Q: The target is an acyl carrier protein from Paenibacillaceae: MNDVKQVIREVLQELAAGIETNELSDDTLLADLGIDSIKYVELLVQIEEKCNIIFDESDLGVESLRNFGDLAALVNKSIVSGQVN

The starting nanobody, numbered sequentially along its chain, is: QVQLQESGGGLVQPGGSLRLSCTASESILRLIEVGWYRQISGKERELVARIITVFDTIDYSDSVKGRFTITRDNTKNTVYLQMNSLKRGDTAVYYCNALRFRRRSDLNIWGQGTQVTVSS

The two are predicted to dock like this:
């Protein structure tokens, strides 16, 4: 079940018209989405809101978060951590 | 809270070089972007150069391309601006800037600024 990936696609569609969100693969680099730094921050904020999570800033570094799959994994991690904690 | 400490400004002749340093109080790999802006007297603050860390890209303003180089040393949490072939028009206060993720609060962090004066 890929509900997390669908949430990310919906947010991206709202932030950056012209992105073909149905064509995103796990390997698609975030750098290739054509969004600037401010839209990237907004992407993360909107994901937090829709998923009712809070990202740990230590997980947002470039070494941890390069592509669409990494972002989906981070969101899943944050959901699990939020439920346990 | 991230703090930025600048150094390296000063007086230099036209055609000379300076290297500015900006050290962050936390890992620069966790910042969304980090870089340099400047304020030329009587003008608005403008981008000079920045590293967009999450995308591993670098932006330069057109006025400094080919003359200025931004680099980083992740082990020292420091970003450098190498300024070569300085012109009188480069005289400005140079500010280190970082963009960090924080839910809905202050996204931009600024250093105190360092004066660069290009004069013969």
């Amino acid at each position: 079940m890929n509900d997390v990936k669908q949430v990310i696609r919906e947010v991206l569609q709202e932030l950056a018209a012209g992105i073909e969100t149905n064509e995103l693969s796990d390997d698609t680099l975030l750098a290739d989405l054509g969004i600037d730094s401010i839209k990237y921050v907004e992407l993360l904020v909107q994901i937090e809101e829709k998923c009712n999570i809070i990202f740990d800033e230590s997980d947002l570094g470039v070494e941890s978060l390069r592509n669409f799959g990494d972002l989906a994994a981070l969101v899943n991690k944050s959901i699990v951590s939020g439920q346990v904690n | 809270q991230v703090q930025l400490q600048e150094s390296g400004g000063g007086l230099v002749q036209p055609g000379g070089s300076l290297r500015l340093s900006c050290t962050a109080s936390e890992s620069i790999l966790r910042l969304i972007e980090v870089g340099w802006y400047r304020q030329i007297s009587g003008k608005e603050r403008e981008l000079v150069a920045r590293i967009i860390t999450v995308f591993d890209t670098i932006d330069y303003s057109d006025s400094v391309k080919g003359r200025f180089t931004i680099t980083r040393d992740n082990t020292k949490n420091t970003v450098y601006l190498q300024m070569n072939s300085l012109k009188r028009g480069d005289t400005a206060v140079y500010y280190c800037n970082a963009l960090r993720f924080r839910r809905r609060s202050d996204l931009n962090i600024w250093g105190q600024g360092t004066q660069v004066t290009v004069s013969s």

A: All structures and binding effects here are predictions, and none of these binders has been made or tested.

Q: What does L29R+F55E do to the nanobody?

A: The calculation strongly disfavors it, and finds no reliable binding pose. Originally, L29 in CDR1 grazes the target's G61, V62 and E63, while the binder's F55 in CDR2 rests against target L30, A31, I35 and Y40. A charge probably suits that largely nonpolar patch poorly, though either replacement could be responsible.

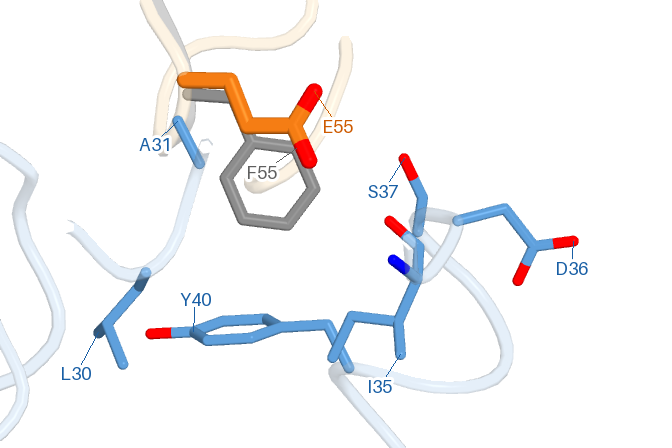
F55E laid onto the earlier pose near target L30, A31, I35 and Y40, with the old side chain gray, the new one orange and target residues blue. Each close-up shows one of several predicted models, with close polar atoms joined by dashes; only those that persist from model to model count as bonds in the text.

Q: And E33N, on the starting design?

A: It is disfavored. E33 in CDR1 hydrogen-bonds to the target's S37, and with asparagine the pose becomes uncertain. The shorter, neutral side chain may be a poorer partner for the serine hydroxyl.

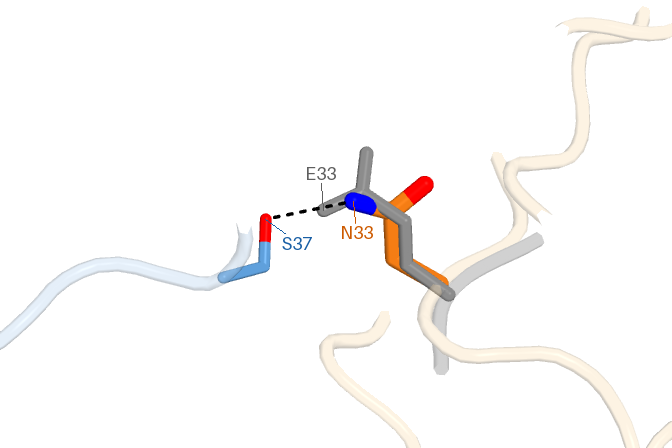
E33N beside target S37.

Q: How does F55Y+R103L fare?

A: This variant is also disfavored, with no dependable pose. It adds a hydroxyl to the ring facing target L30, A31, I35 and Y40, and removes a CDR3 arginine lying against target E48 and I54. Burying a polar group or losing a positive charge could each be costly.

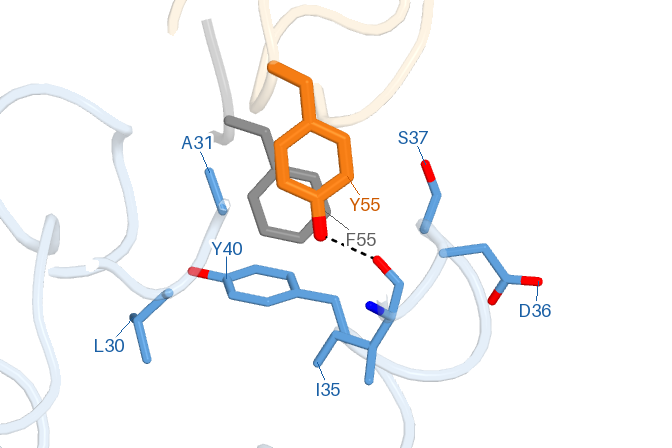
F55Y among target L30, A31, I35, D36 and Y40.

Q: What about D106G in CDR3?

A: The calculation strongly favors it, making it the best design so far. The aspartate has no consistent target contact, and glycine only brushes target V41. Elsewhere, binder L29 and V54 gain contact with target V62, and binder F55 with target D36, while F101 loses target V41. Removing a negative charge near an acidic target may help, or glycine may let the loop settle differently.

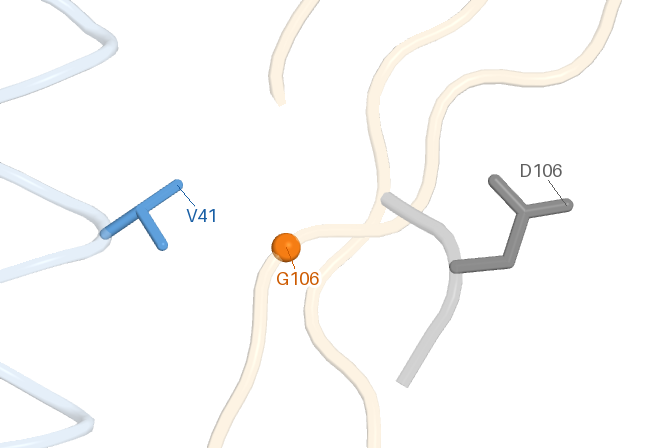
D106G near target V41, with the old binder laid onto the new pose.

Q: Keeping G106, what happens with F101A?

A: It is strongly disfavored. The CDR3 phenylalanine nestles among the target's L44, V45, E48, F55 and L60, and with alanine no convincing pose emerges. A methyl group cannot fill the same space, which suggests that the ring anchors the interface.

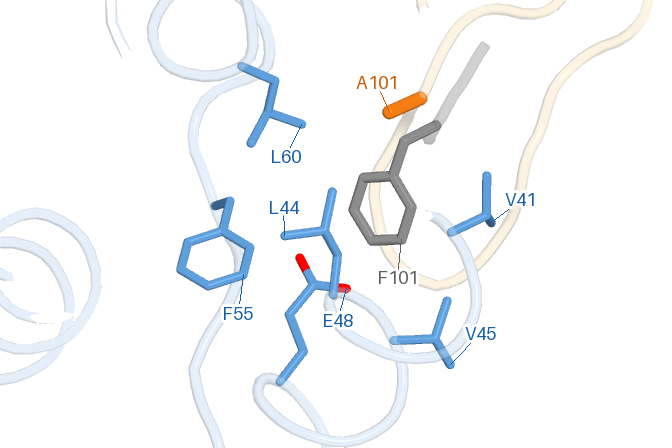
F101A among target V41, L44, V45, E48, F55 and L60.

Q: And F101Y+S105G?

A: The pair is favored and joins G106 in the best design so far. Tyrosine keeps most of the ring's contacts, trades target F55 for V41, and adds hydrogen bonds to target E48 and the backbone of L44 and V45. Binder position 105 skims target V41 and V45 before and after, and binder I32 loses contact with target S37. The new hydrogen bonds are a plausible explanation, but the glycine may contribute.

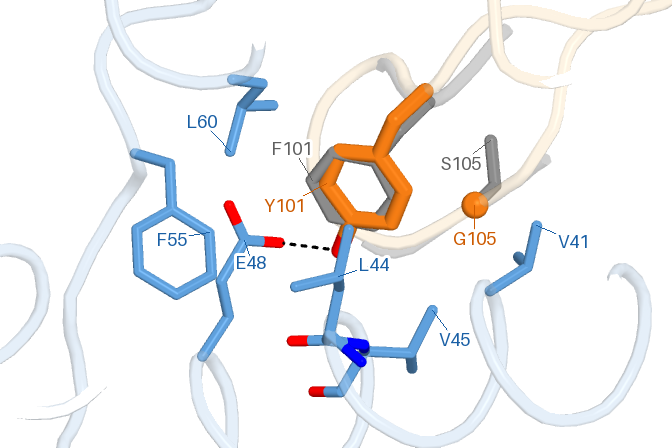
F101Y and S105G with target V41, L44, V45, E48 and L60.

Q: What does V54I in CDR2 do?

A: The calculation is essentially indifferent, so valine stays. Both side chains lean against the target's Y40 and V62, and the extra carbon finds no new partner.

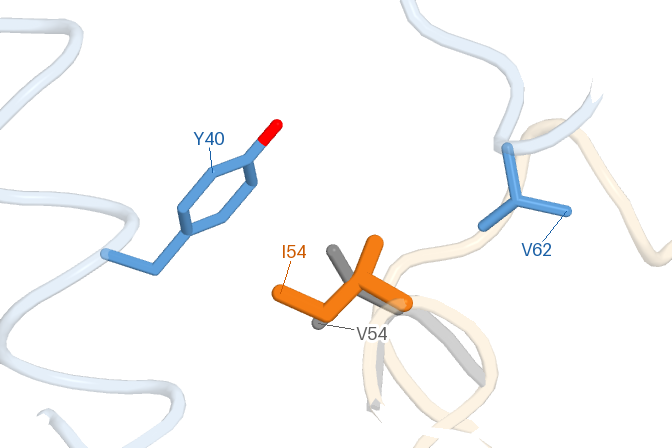
V54I beside target Y40 and V62.

Q: How about L29I+R103K+R104W?

A: That combination is strongly disfavored. In the best design so far, R104 in CDR3 forms a salt bridge with target E48 and hydrogen-bonds to the backbone of target E48 and I53. Tryptophan merely grazes V45 and E48. I29 loses leucine's backbone hydrogen bond to target V62, while K103 retains contact with target I54. Binder I32 also loses target Y40, and Y101 its bond to target L44. Losing the arginine's polar network is a likely cost, though it is not isolated.

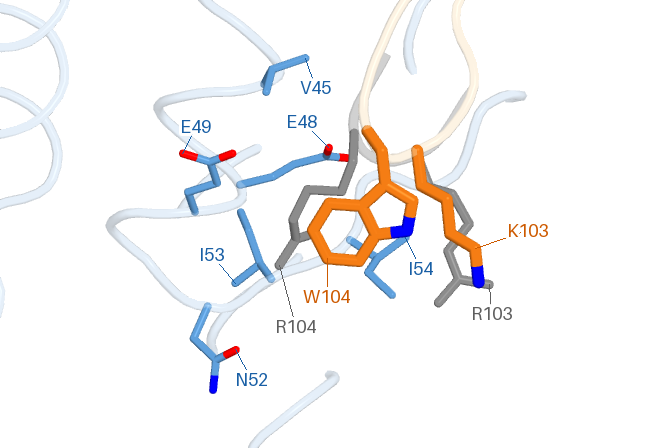
R104W and R103K near target V45, E48, E49, I53 and I54.

Q: What comes of I32L in CDR1?

A: It is disfavored by the calculation. Leucine still meets target Y40, but binder Y101 loses its hydrogen bond to the backbone of target L44. The different branching may shift the fit, although the local contact does not explain the result.

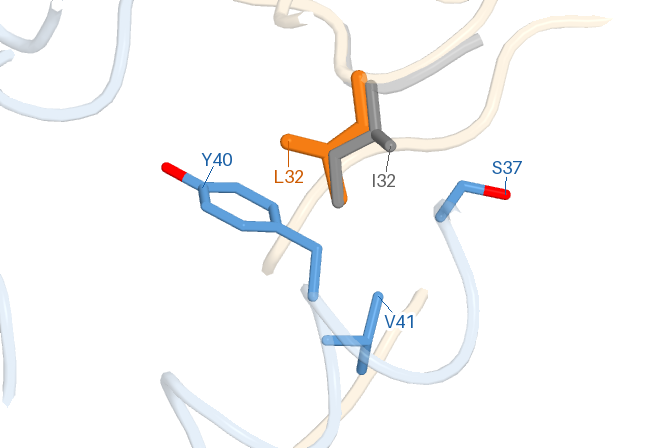
I32L near target S37, Y40 and V41.

Q: And R104E+G105L?

A: The calculation strongly disfavors this pair. E104 keeps a hydrogen bond from its backbone to target E48, but the salt bridge gives way to neighboring negative charges, which probably repel. L105 only brushes target V45, so its bulk adds little contact and may restrict the loop.

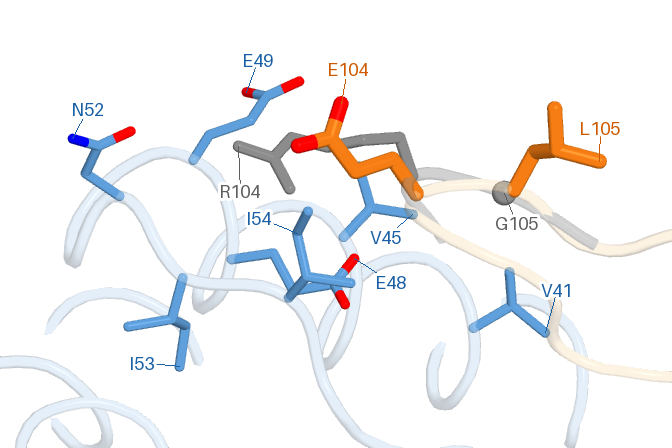
R104E and G105L near target V41, V45, E48 and E49.

Q: What is the outcome of V54P+R103P+R104G?

A: It is disfavored. Binder P54 keeps target Y40 but loses V62, and P103 still touches target I54. G104 gives up the arginine's salt bridge and hydrogen bonds, and Y101 again loses its bond to target L44. The missing arginine may matter, but the prolines also constrain their loops.

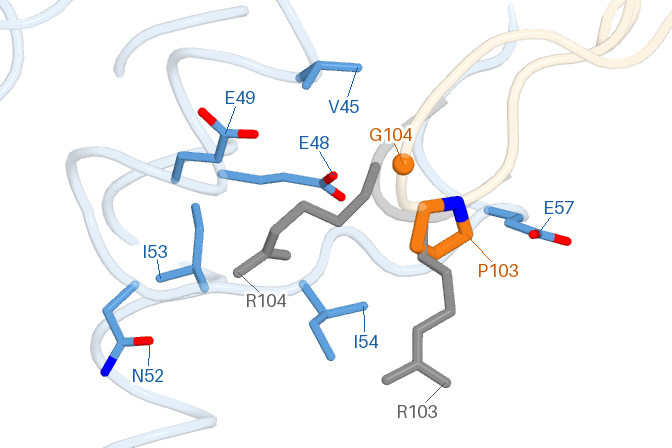
R104G and R103P near target V45, E48, I53 and I54.

Q: How does R30G+Y101F compare?

A: This variant is disfavored too. F101 keeps the ring contacts and regains target F55, but lacks tyrosine's hydrogen bonds. In CDR1, glycine loses arginine's contact with target S58, and neighboring L29 comes away from target V62 and E63, although binder R100 gains contact with target E57. Either the missing hydroxyl or a looser CDR1 could account for the result.

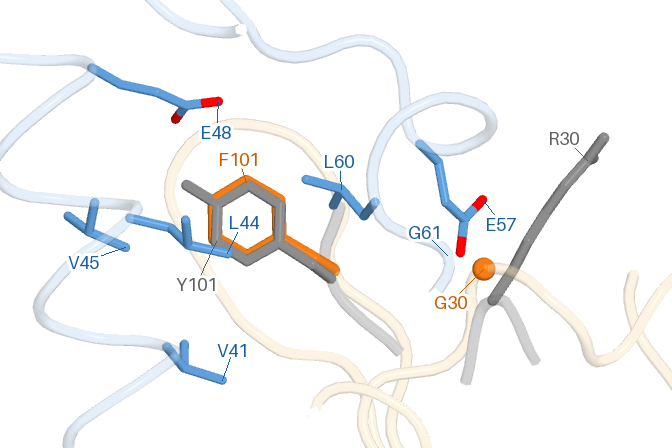
Y101F and R30G with target L44, V45, E48, L60 and G61.

Q: What about R30Q+T53I+R102S?

A: The calculation favors it, and all three replacements enter the best design so far. Q30 only skims target E57, S58, L60 and G61, where arginine rested against S58. Binder position 53 in CDR2 stays at the fringe of target V62, and S102 in CDR3 touches target E57 more lightly than arginine does. E33 also sits less snugly against target S37. These contacts do not explain the gain.

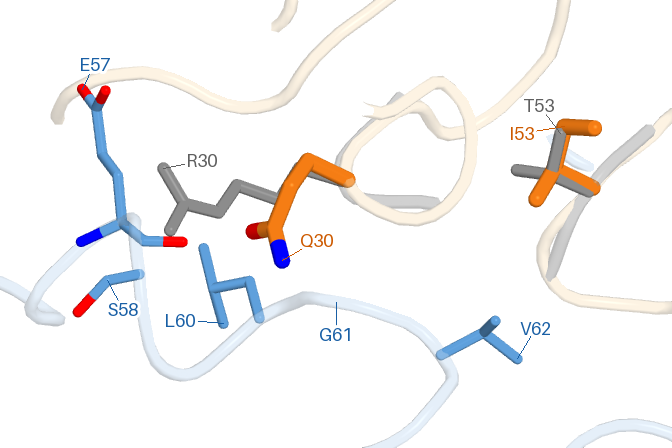
R30Q and T53I near target E57, S58, L60, G61 and V62.

Q: Building on that, what does L29I+F55H+R100F do?

A: It is strongly disfavored. Binder H55 keeps target A31 and hydrogen-bonds to the backbone of I35, but gives up phenylalanine's packing with L30, I35, D36 and Y40. In CDR3, F100 loses arginine's salt bridge to target E57 and finds no lasting contact. I29 preserves leucine's contacts this time, and binder I32 gains target S37, so positions 55 and 100 are the likelier causes.

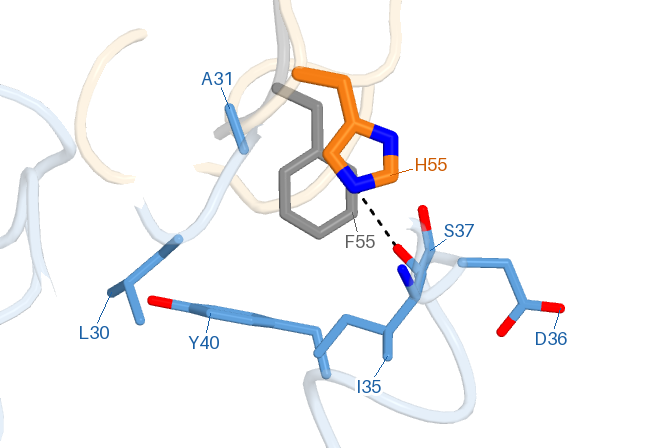
F55H among target L30, A31, I35, D36 and Y40.

Q: And Q30N+V54Y+R100Y?

A: The calculation disfavors it. Binder Y54 hydrogen-bonds to target Y40 and reaches V62, while N30 grazes only target G61. Y100 exchanges the salt bridge with target E57 for a hydrogen bond and packing. Binder I32 and S102 gain contact with target S37 and E57, respectively. The added contacts may fail to offset the lost charge pair, but the effects cannot be separated.

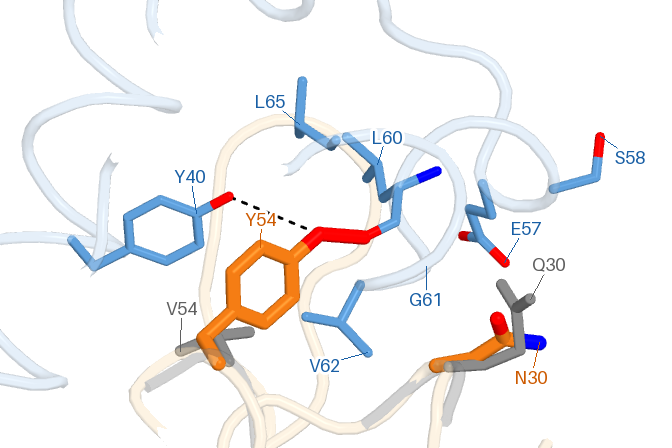
V54Y and Q30N near target Y40, S58, G61 and V62.

Q: How does I52M+S102P fare?

A: It is disfavored. Position 52 in CDR2 is only marginally in touch with target S37 either way. P102 lies against target V41, whereas serine brushes E57. Binder I32 gains contact with target S37 and V41, and E33 with S37. These added contacts leave the result unexplained, though proline might strain CDR3.

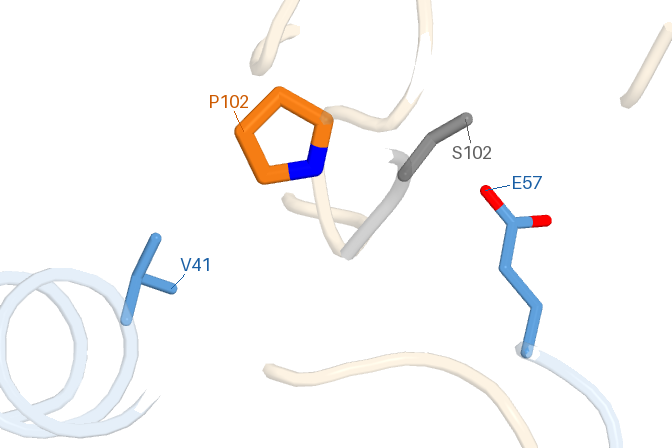
S102P with target V41 and E57.

Q: Which design is best overall?

A: The one carrying R30Q+T53I+F101Y+R102S+S105G+D106G, which the calculation strongly favors over the start and places in a confident pose: QVQLQESGGGLVQPGGSLRLSCTASESILQLIEVGWYRQISGKERELVARIIIVFDTIDYSDSVKGRFTITRDNTKNTVYLQMNSLKRGDTAVYYCNALRYSRRGGLNIWGQGTQVTVSS

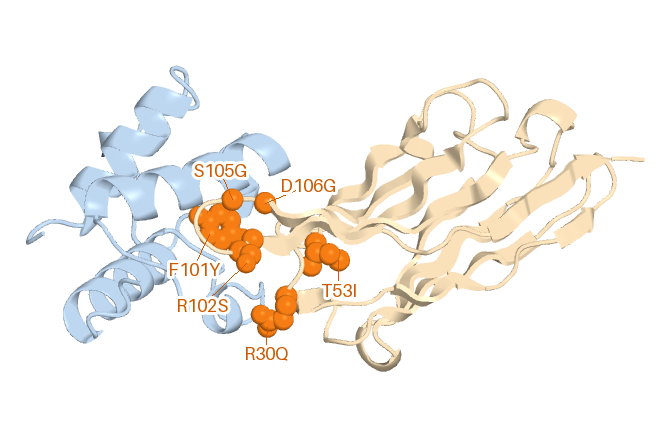
The final complex, with the target pale blue, the binder pale orange and side chains that differ from the start as orange spheres.

Q: What does this target want from a binder?

A: The predictions favor an aromatic anchor at binder position 101, against the target's helical V41, L44, V45, E48 and L60. Tyrosine, paired with G105, does best and adds hydrogen bonds. Phenylalanine at binder position 55 covers the patch around target L30, A31, I35 and Y40, and every variant replacing it is disfavored, though always with other changes present. Target Y40 also meets binder I32, preferred over leucine, and V54, where isoleucine does equally well. Binder L29 holds the target's V62 and E63, and R103 rests against target I54.

Among polar contacts, the predictions favor binder E33 for target S37 and appear to favor R100 for target E57. Variants replacing R104 are all disfavored, although its salt bridge to target E48 is not among the final design's main contacts. Positive charge is not needed everywhere, since the best design drops R30 and R102.

The clearest single gain is glycine in place of aspartate at binder position 106. The calculation argues against shrinking the anchor to alanine and, less directly, against polar residues at binder position 55, negative charge facing target E48, and proline in CDR3.